Mutating an antibody Fv against a bacterial thioesterase domain

The target was a bacterial thioesterase domain-containing protein.

Target sequence: MNTLADQFNARGADALPGHLGLVITHVSPTEVRSELGVKPTTMAPNGFLHAGSVVTLADTSCGYGCVANLPKDATGFTTIELKSNHLGTAREGTIDCVATPVHLGRTTQVWDATVTHRETGKTIALFRCTQMVLYPKA

Starting Fv, numbered sequentially along each chain: VH: QVQLQQWGAGLLKPSETLSLTCAVYGGSLSGYYWSWIRQPPGKGLEWIGEINSSGRTNYNPSLKSRVTMSVDTSKNQFSLKVSSVTAADTAVYFCARPLDKERKEAVWGKGTTVTVSS VL: QSVLTQPPSASGTPGQRVSISCSGSSSNIRFLFVWWYQQLPGTAPKLLIFDDNKRPSGVPDRFSGSKSGTSASLAISGLRSEDEADYYCAAIDANENARVFGTGTKVTVL

Predicted complex (target, then binder):
């Protein structure tokens, strides 16, 4: 298949998202859904899911949402702030992410993401980021 | 190996509904999006829309109000309807499976000429 | 709605190199893959280049694709009479979640 989600997965395949096994499952103007397996390569040394893996899932999902909502004259974006509140963890299974826009401006976008453990339904993290939209130099 | 065969009425009057069908041979509808693309005489290609085996669709925004696609999984077929046709809808219509990333190939039907009399 | 812009024509003599541009935007060409199709008269289009710069099996290496910013390019080196055809770029537009084709370029071999 060659959907928008497929292209984002291909874009990230040889980068950090692909190395962690991050998969985008749905993309629309108002929502990005994704998933990540809980496995040794996504865990911290203490045997629990690494906080950085959770942040990668949420940040990547928000970034792809930002790309899907870039103004046509933009050249890209850069993340200027992110925050994650880690409220749970996992030792097995799958974590799911739903990213939704809070603000889609010409010069900034703000995205929220919620990460949940699929098998238990528990909240793993609440995430927000701000992206600055970039334009050609004058 | 996968082959597409398409058919439908080739001559229409203004305001009628265009209806075309495409059958898939040598493969399944599942796992792919299937497209309709048209080409007016002497002009370029225009993507009309796509559908998957579950009936999910994406349409060209400029045509969305007049386009309906459907799928019949029991017959391994997908179909296009374009309502309220005008002379501007005169074109060769192709059914296609665009690029299958895993196989790195595209499959196109041979085309159906549709003429809308003015 | 989004359109990918190509020059309407290009020409060359046998053996020359011909390049075809395809201009898009950040919602398509900049961040998403570009395909190129060759269409001989009276036939369905044939995939020539996928994923910006890759060739399907059976496409000669004198066809090459490239991309810079919001623009893509198809190059035909060693131009031959059988290369006389219409050429179309294509991409997904992320804003519209729709496939878009370029306006098309007729290549003439002089």
């Amino acid at each position: 298949m060659n959907t928008l989600a497929d292209q984002f997965n291909a874009r990230g395949a040889d980068a950090l998202p692909g190395h962690l096994g991050l998969v985008i499952t749905h993309v629309s103007p108002t929502e990005v859904r994704s998933e990540l397996g809980v496995k040794p390569t996504t865990m911290a040394p203490n045997g629990f899911l690494h906080a950085g893996s959770v942040v990668t899932l949420a940040d990547t999902s928000c970034g792809y949402g930002c790309v899907a909502n870039l103004p046509k004259d933009a050249t890209g974006f850069t993340t200027i702030e992110l925050k994650s509140n880690h409220l749970g963890t996992a030792r097995e299974g799958t974590i799911d992410c739903v990213a939704t826009p809070v603000h889609l401006g010409r010069t900034t976008q703000v995205w929220d993401a919620t990460v949940t453990h699929r098998e238990t339904g528990k909240t793993i993290a609440l995430f927000r980021c701000t992206q600055m939209v970039l334009y050609p130099k004058a | 190996q996968v082959q597409l065969q398409q058919w439908g009425a080739g001559l229409l009057k203004p305001s009628e509904t265009l209806s075309l069908t495409c059958a898939v041979y040598g493969g399944s509808l599942s796992g792919y999006y299937w497209s309709w693309i048209r080409q007016p005489p002497g002009k370029g290609l225009e993507w009309i829309g796509e559908i998957n085996s579950s009936g999910r669709t994406n349409y060209n925004p400029s045509l969305k109000s007049r386009v309906t696609m459907s799928v019949d999984t029991s017959k391994n077929q997908f179909s296009l309807k374009v309502s309220s046709v005008t002379a501007a809808d005169t074109a060769v219509y192709f059914c296609a499976r665009p690029l299958d990333k895993e196989r790195k190939e595209a499959v196109w039907g041979k085309g159906t000429t549709v003429t809308v009399s003015s | 709605q989004s359109v990918l812009t190509q020059p309407p024509s290009a020409s060359g003599t046998p053996g020359q190199r011909v390049s075809i541009s395809c201009s898009g935007s950040s919602s398509n060409i900049r961040f998403l893959f570009v395909w190129w199709y060759q269409q001989l008269p009276g036939t369905a289009p044939k995939l020539l280049i996928f994923d910006d710069n890759k060739r399907p099996s059976g496409v000669p290496d004198r066809f090459s694709g490239s991309k810079s910013g919001t623009s893509a390019s198809l190059a035909i080196s060693g131009l031959r009479s059988e290369d006389e055809a219409d050429y179309y770029c294509a991409a997904i537009d992320a804003n519209e979640n729709a496939r878009v084709f370029g306006t098309g370029t007729k290549v003439t071999v002089l």

All structures were predicted, and every change in binding came from a model's assessment of them, not from measurement.

The first candidate was VL I92L, in CDR-L3, where the isoleucine lay against target Q7. Predicted binding was essentially unchanged, and the starting sequence remained the working design. Leucine kept that contact and also reached target L4, suggesting that either isomer could fill this space.

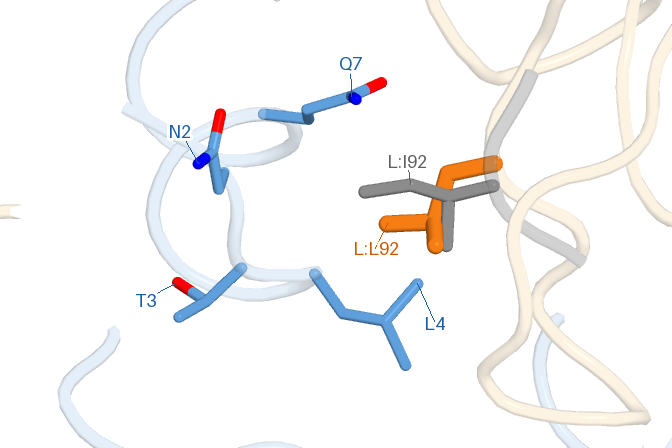
VL I92L beside target L4 and Q7, with the old side chain in gray, the new one in orange and target residues in blue. These views use one predicted model apiece and draw its polar contacts as dashes; the text goes by what most predictions agree on, which may be fewer bonds.

VL S26D and F31D were tried together in CDR-L1. S26 had hydrogen-bonded to the backbone of target A74, and F31 had rested on target V67, L70, T75 and G76. Predicted binding was greatly reduced, and the pair was dropped. No reliable bound arrangement emerged. A carboxylate would probably be costly to bury against valine and leucine, though the two mutations were not separated.

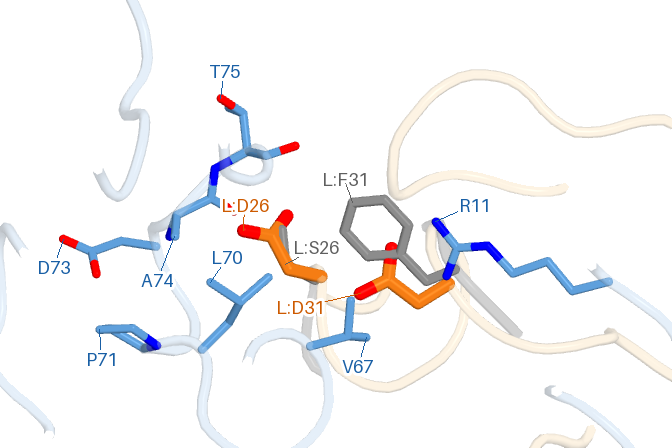
VL S26D and F31D laid onto the earlier design's pose, near target V67, L70, A74 and T75.

VL A94S added a hydroxyl to a CDR-L3 alanine that touched target L4. By the score it was about level with the working design, and it was not kept. Serine touched target L4 and A68, while VL S26 gained a backbone hydrogen bond with target K72 and VL R30 lost its bond to target T75. The gains and losses may have cancelled.

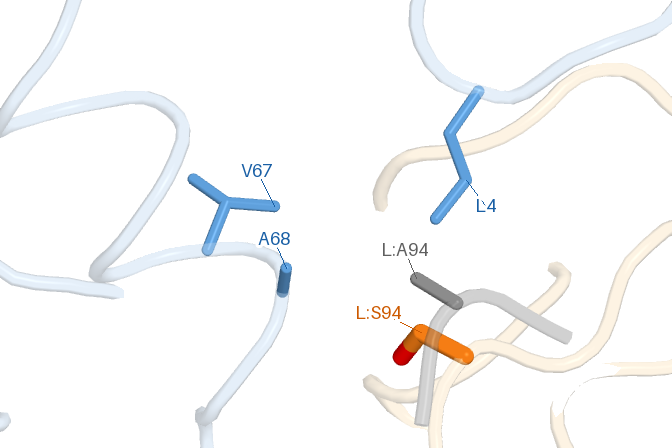
VL A94S with target L4, V67 and A68.

The next candidate combined VL R30L and D93Y. R30, in CDR-L1, had leaned on target T75 and hydrogen-bonded to its backbone; D93, in CDR-L3, had formed a salt bridge with target K72. The pair was expected to hurt binding and was set aside. The complex could not be placed with confidence. Neither new side chain could reproduce the polar interaction it replaced, so either might have been responsible.

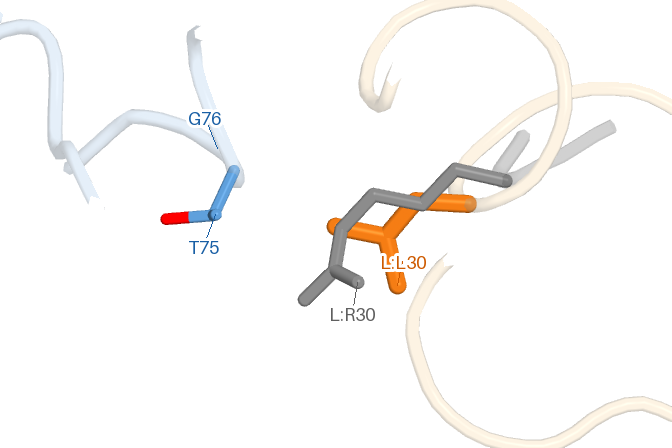
VL R30L next to target T75 and G76.

VL N95T replaced a CDR-L3 asparagine that hydrogen-bonded to the backbone of target A68. Predicted binding improved, and this became the working design. Threonine packed against target A68 and N69. Nearby, VL F31 reached target F77, VL A94 reached target V67 and VL S26 met target T75, although VL D93 lost its salt bridge. The short, branched side chain may have let both loops settle more snugly around the end of the target helix.

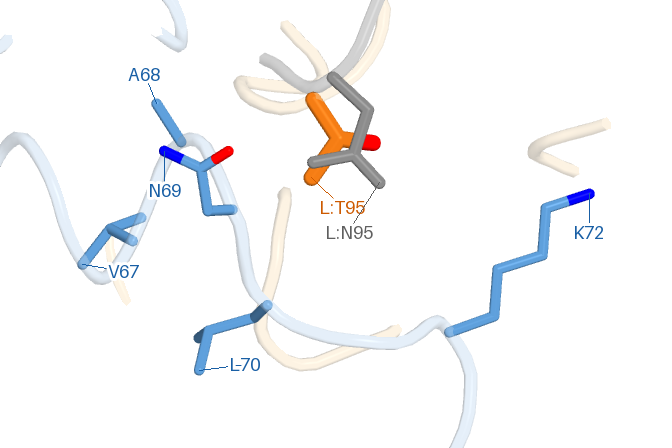
VL N95T among target V67, A68, N69 and K72.

VL F31A and A94Y removed a ring from one loop and added a ring to the other. F31 had covered target V67, L70, G76 and F77, with its backbone bonded to target R11, and A94 had touched target L4 and V67. This candidate was far inferior by the score and was discarded. Its pose was uncertain. An emptied hydrophobic patch at VL 31 and crowding at VL 94 were both plausible causes.

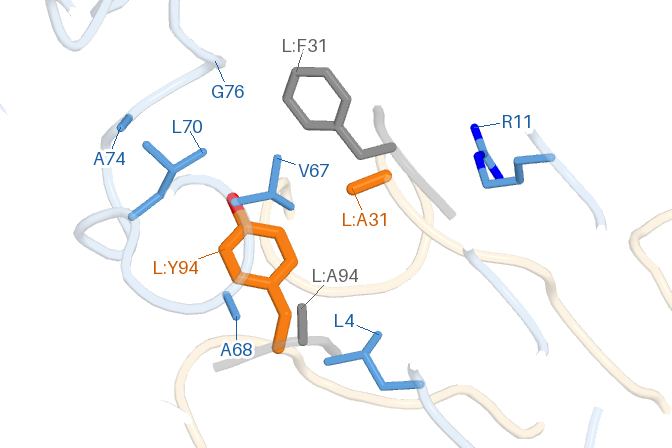
VL F31A and A94Y with target L4, R11, V67 and L70.

VL F31Y was paired with VL I92L. The phenylalanine sat on target V67, L70, G76 and F77, and the isoleucine now touched target T3 and Q7. The combination was superior by the score, and both mutations joined N95T in the working design. Tyrosine preserved the ring contacts, added packing against target R11 and hydrogen-bonded to the backbone of target F77. Leucine lay against target L4 and Q7, and a salt bridge from VL D52 to target R11 disappeared. Since I92L alone had made little difference, the tyrosine hydroxyl was the likelier source of the gain, although that earlier test used a different background.

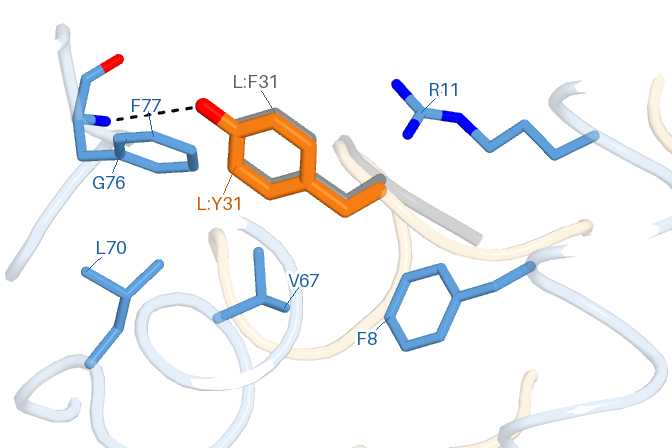
VL F31Y among target R11, V67, L70, G76 and F77.

VL Y31M and F33D changed two aromatic residues of CDR-L1. Y31 held the contacts just described, while F33 lay over target Q7, A10 and R11 and bonded to Q7 through its own backbone. Predicted binding fell sharply, so neither was kept. There was no dependable pose to inspect. Losing broad ring surfaces probably outweighed any attraction between the aspartate and target R11.

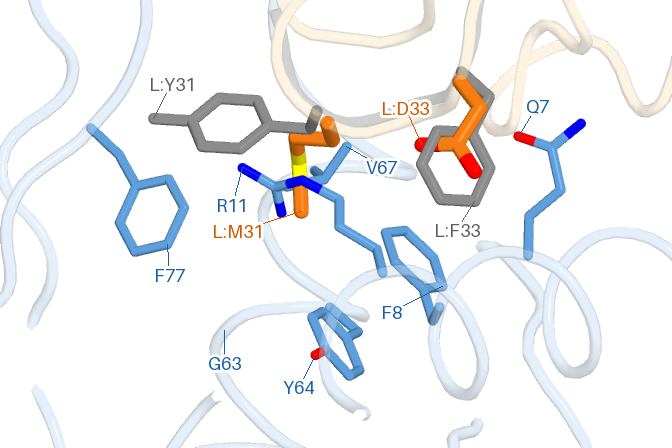
VL Y31M and F33D laid onto the earlier design's pose, near target Q7, R11, V67 and F77.

VL S27I enlarged a CDR-L1 serine that by then only grazed target V67. The mutation was expected to hurt, and serine stayed. Isoleucine reached target L70, but VL T70 lost contact with target T75, and VL A94 with target A68. The added bulk may have bought a local contact by nudging other residues out of place.

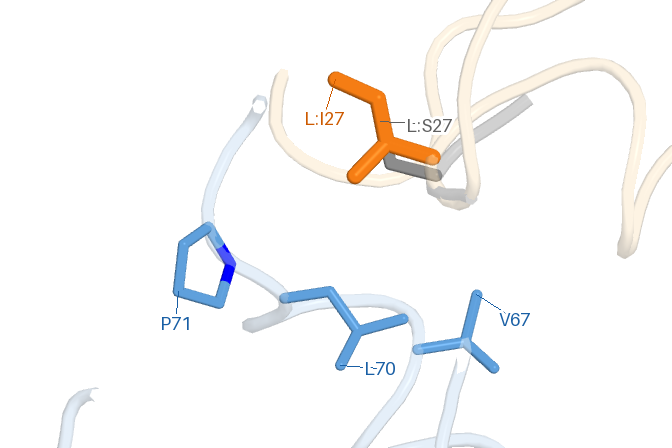
VL S27I beside target V67, L70 and P71.

VL S27M and Y31E came next. S27 had only its glancing contact with target V67, whereas Y31 spanned target R11, V67, L70, G76 and F77. The candidate scored far below the working design and was dropped. The model found no convincing placement for it. Glutamate, like aspartate before it, probably suited this largely nonpolar patch poorly, and a larger residue at VL 27 may have added to the cost.

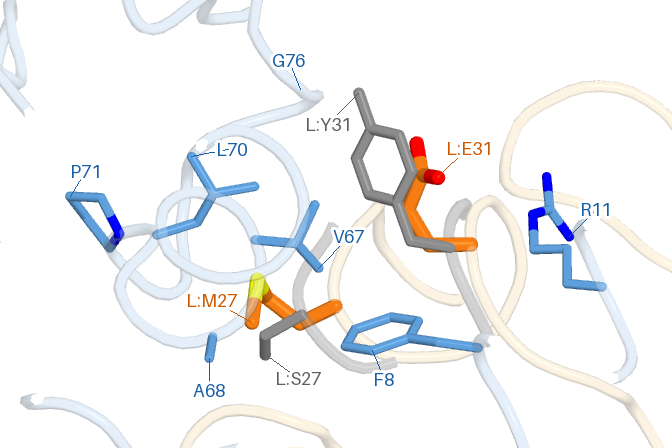
VL S27M and Y31E with target R11, V67, L70 and P71.

Another candidate joined the reversion VL Y31F to VL A94N. The tyrosine had bonded to the backbone of target F77, and the alanine had sat against target V67 and A68. A large reduction in predicted binding followed, and the working design was retained. No trustworthy contacts could be read. Phenylalanine had supported a defined interface earlier, so the missing hydroxyl seemed an incomplete explanation; asparagine may have been too large for a site that tolerated serine.

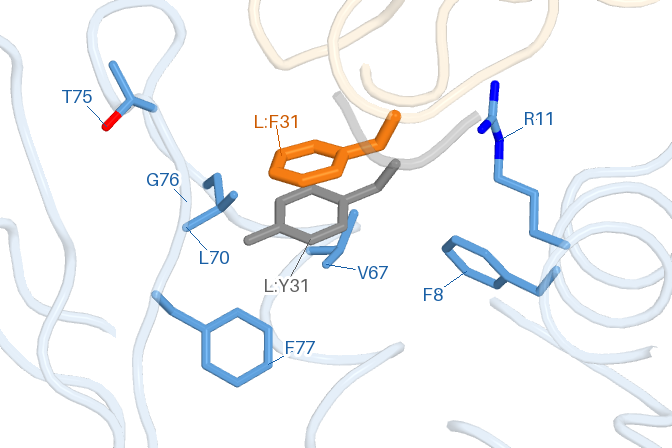
VL Y31F near target R11, V67, L70 and F77.

VL R30G was combined with the reversion VL L92I. R30 had packed along target T75 and G76 and bonded to the T75 backbone, while L92 touched target L4 and Q7. The pair was expected to hurt considerably and was not adopted. Isoleucine kept the leucine's partners, but glycine merely brushed target R11. VL Y31 also lost its packing on target L70 and G76 and its bond to target F77. This pointed to the arginine, which may have helped hold CDR-L1 against the target strand, though R30G was not tested alone.

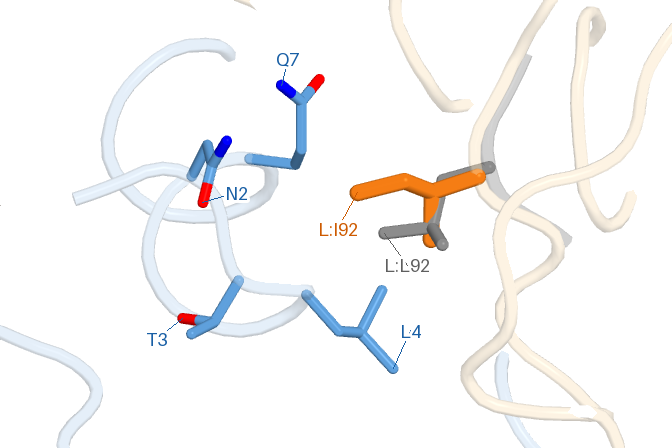
VL L92I with target T3, L4 and Q7.

VH Y33V, in CDR-H1, was tried with VL Y31I. The VH tyrosine made only slight contact with target T3, while the VL tyrosine occupied the patch around target V67, L70 and F77. By the score the result was much inferior, and both tyrosines stayed. The binding geometry was unresolved. The VL mutation had more contacts to disrupt, suggesting that hydrophobicity alone could not replace the ring, but a VH contribution remained possible.

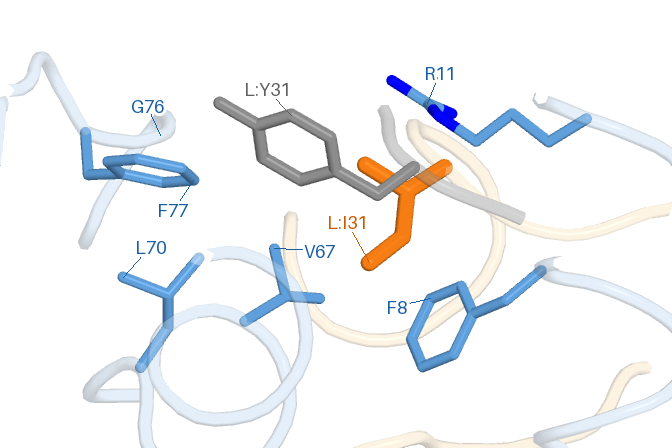
VL Y31I among target R11, V67, L70 and F77.

VL S26L and A94L put leucine at two small positions. S26 had bonded to the backbone of target A74 and touched target T75; A94 had contacted target V67 and A68. Predicted binding was strongly reduced, and the candidate was abandoned. It gave no well-defined complex. Leucine could not supply the serine's hydrogen bond and may have been too bulky at either site.

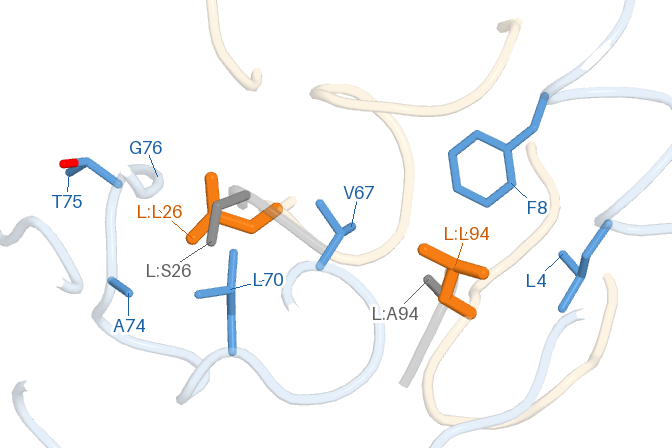
VL S26L and A94L near target L4, V67, A74 and T75.

VL D93E and R99Q altered two CDR-L3 residues that had no persistent target contact in the working design. Together they were expected to help, and both were carried forward. Glutamate restored the salt bridge with target K72, while glutamine made no lasting contact. VL A94 regained target L4, and VL T95 lost target N69. The longer reach of glutamate offered a likely explanation, but removing the arginine's charge could also have mattered.

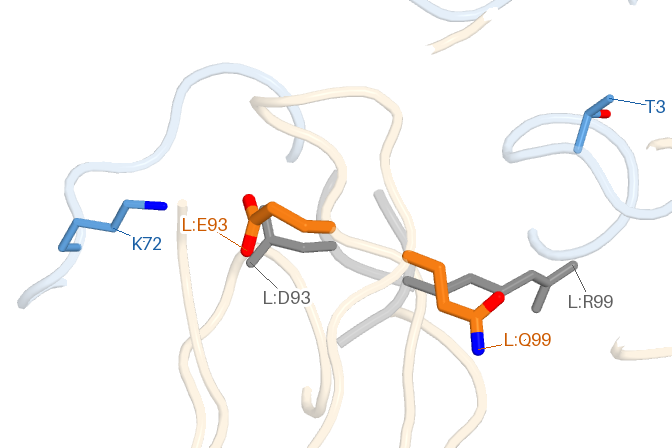
VL D93E and R99Q with target T3 and K72.

VL L92V shortened the leucine that lay against target L4 and Q7. Predicted binding was reduced, so leucine was retained. Valine scarcely reached either residue, and packing was also lost between VH Y33 and target T3, VL L32 and target Q7, and VL N97 and target L4. Unlike leucine and isoleucine, valine appeared too short to support this part of the interface.

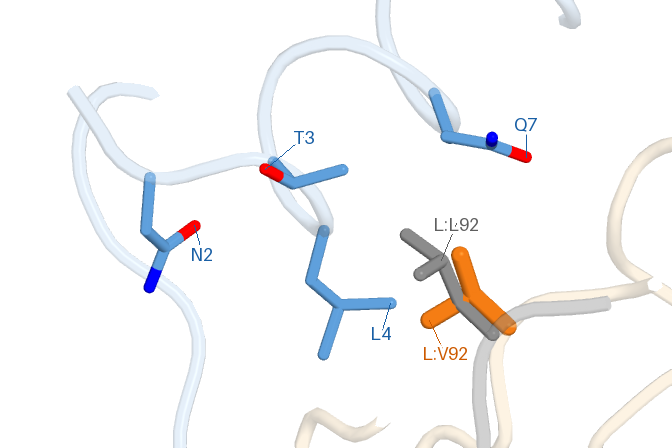
VL L92V beside target T3, L4 and Q7.

The best design overall carried VL F31Y, I92L, D93E, N95T and R99Q. It was far superior to the starting Fv by the score, and its interface was predicted with confidence.

Final sequence: VH: QVQLQQWGAGLLKPSETLSLTCAVYGGSLSGYYWSWIRQPPGKGLEWIGEINSSGRTNYNPSLKSRVTMSVDTSKNQFSLKVSSVTAADTAVYFCARPLDKERKEAVWGKGTTVTVSS VL: QSVLTQPPSASGTPGQRVSISCSGSSSNIRYLFVWWYQQLPGTAPKLLIFDDNKRPSGVPDRFSGSKSGTSASLAISGLRSEDEADYYCAALEATENAQVFGTGTKVTVL

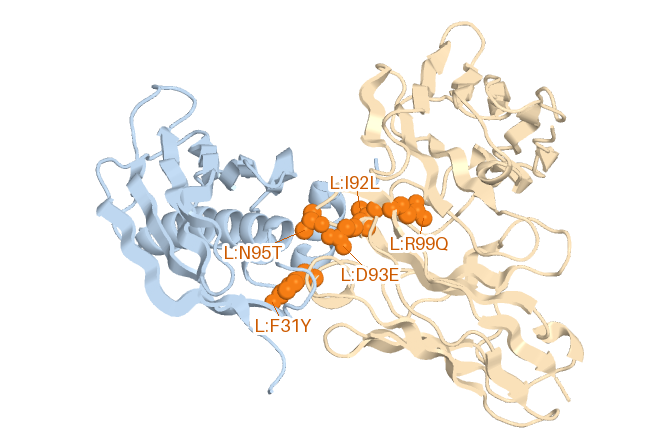
The whole final complex, with the target in pale blue, the binder in pale orange and side chains that differ from the start as orange spheres.

The predictions favored an interface carried mainly by CDR-L1 and CDR-L3, with VH touching the target's N-terminus. At VL 31 they favored an aromatic ring over target V67, L70, G76 and F77, preferably tyrosine, which could also bond to the target backbone. Around it, the preferred design kept VL S26 and R30 as hydrogen-bond donors to the backbone of target A74 and T75, and hydrophobic VL L32 and F33 against the target helix running from L4 to R11.

In CDR-L3, the predictions favored leucine or isoleucine at VL 92 against target L4 and Q7, a small residue such as alanine or serine at VL 94, and threonine at VL 95 against target A68. Glutamate at VL 93, within reach of target K72, was favored together with glutamine at VL 99.

The clearest things to avoid, from single mutations, were isoleucine at VL 27 and valine at VL 92. Paired mutations, with less certain attribution, also argued against acidic or other nonaromatic residues at VL 31, larger residues at VL 94, and giving up VL S26, R30 or F33. An extra hydrophobic contact did not by itself improve predicted binding; the favored mutations were modest ones that left the packing around VL 31 intact.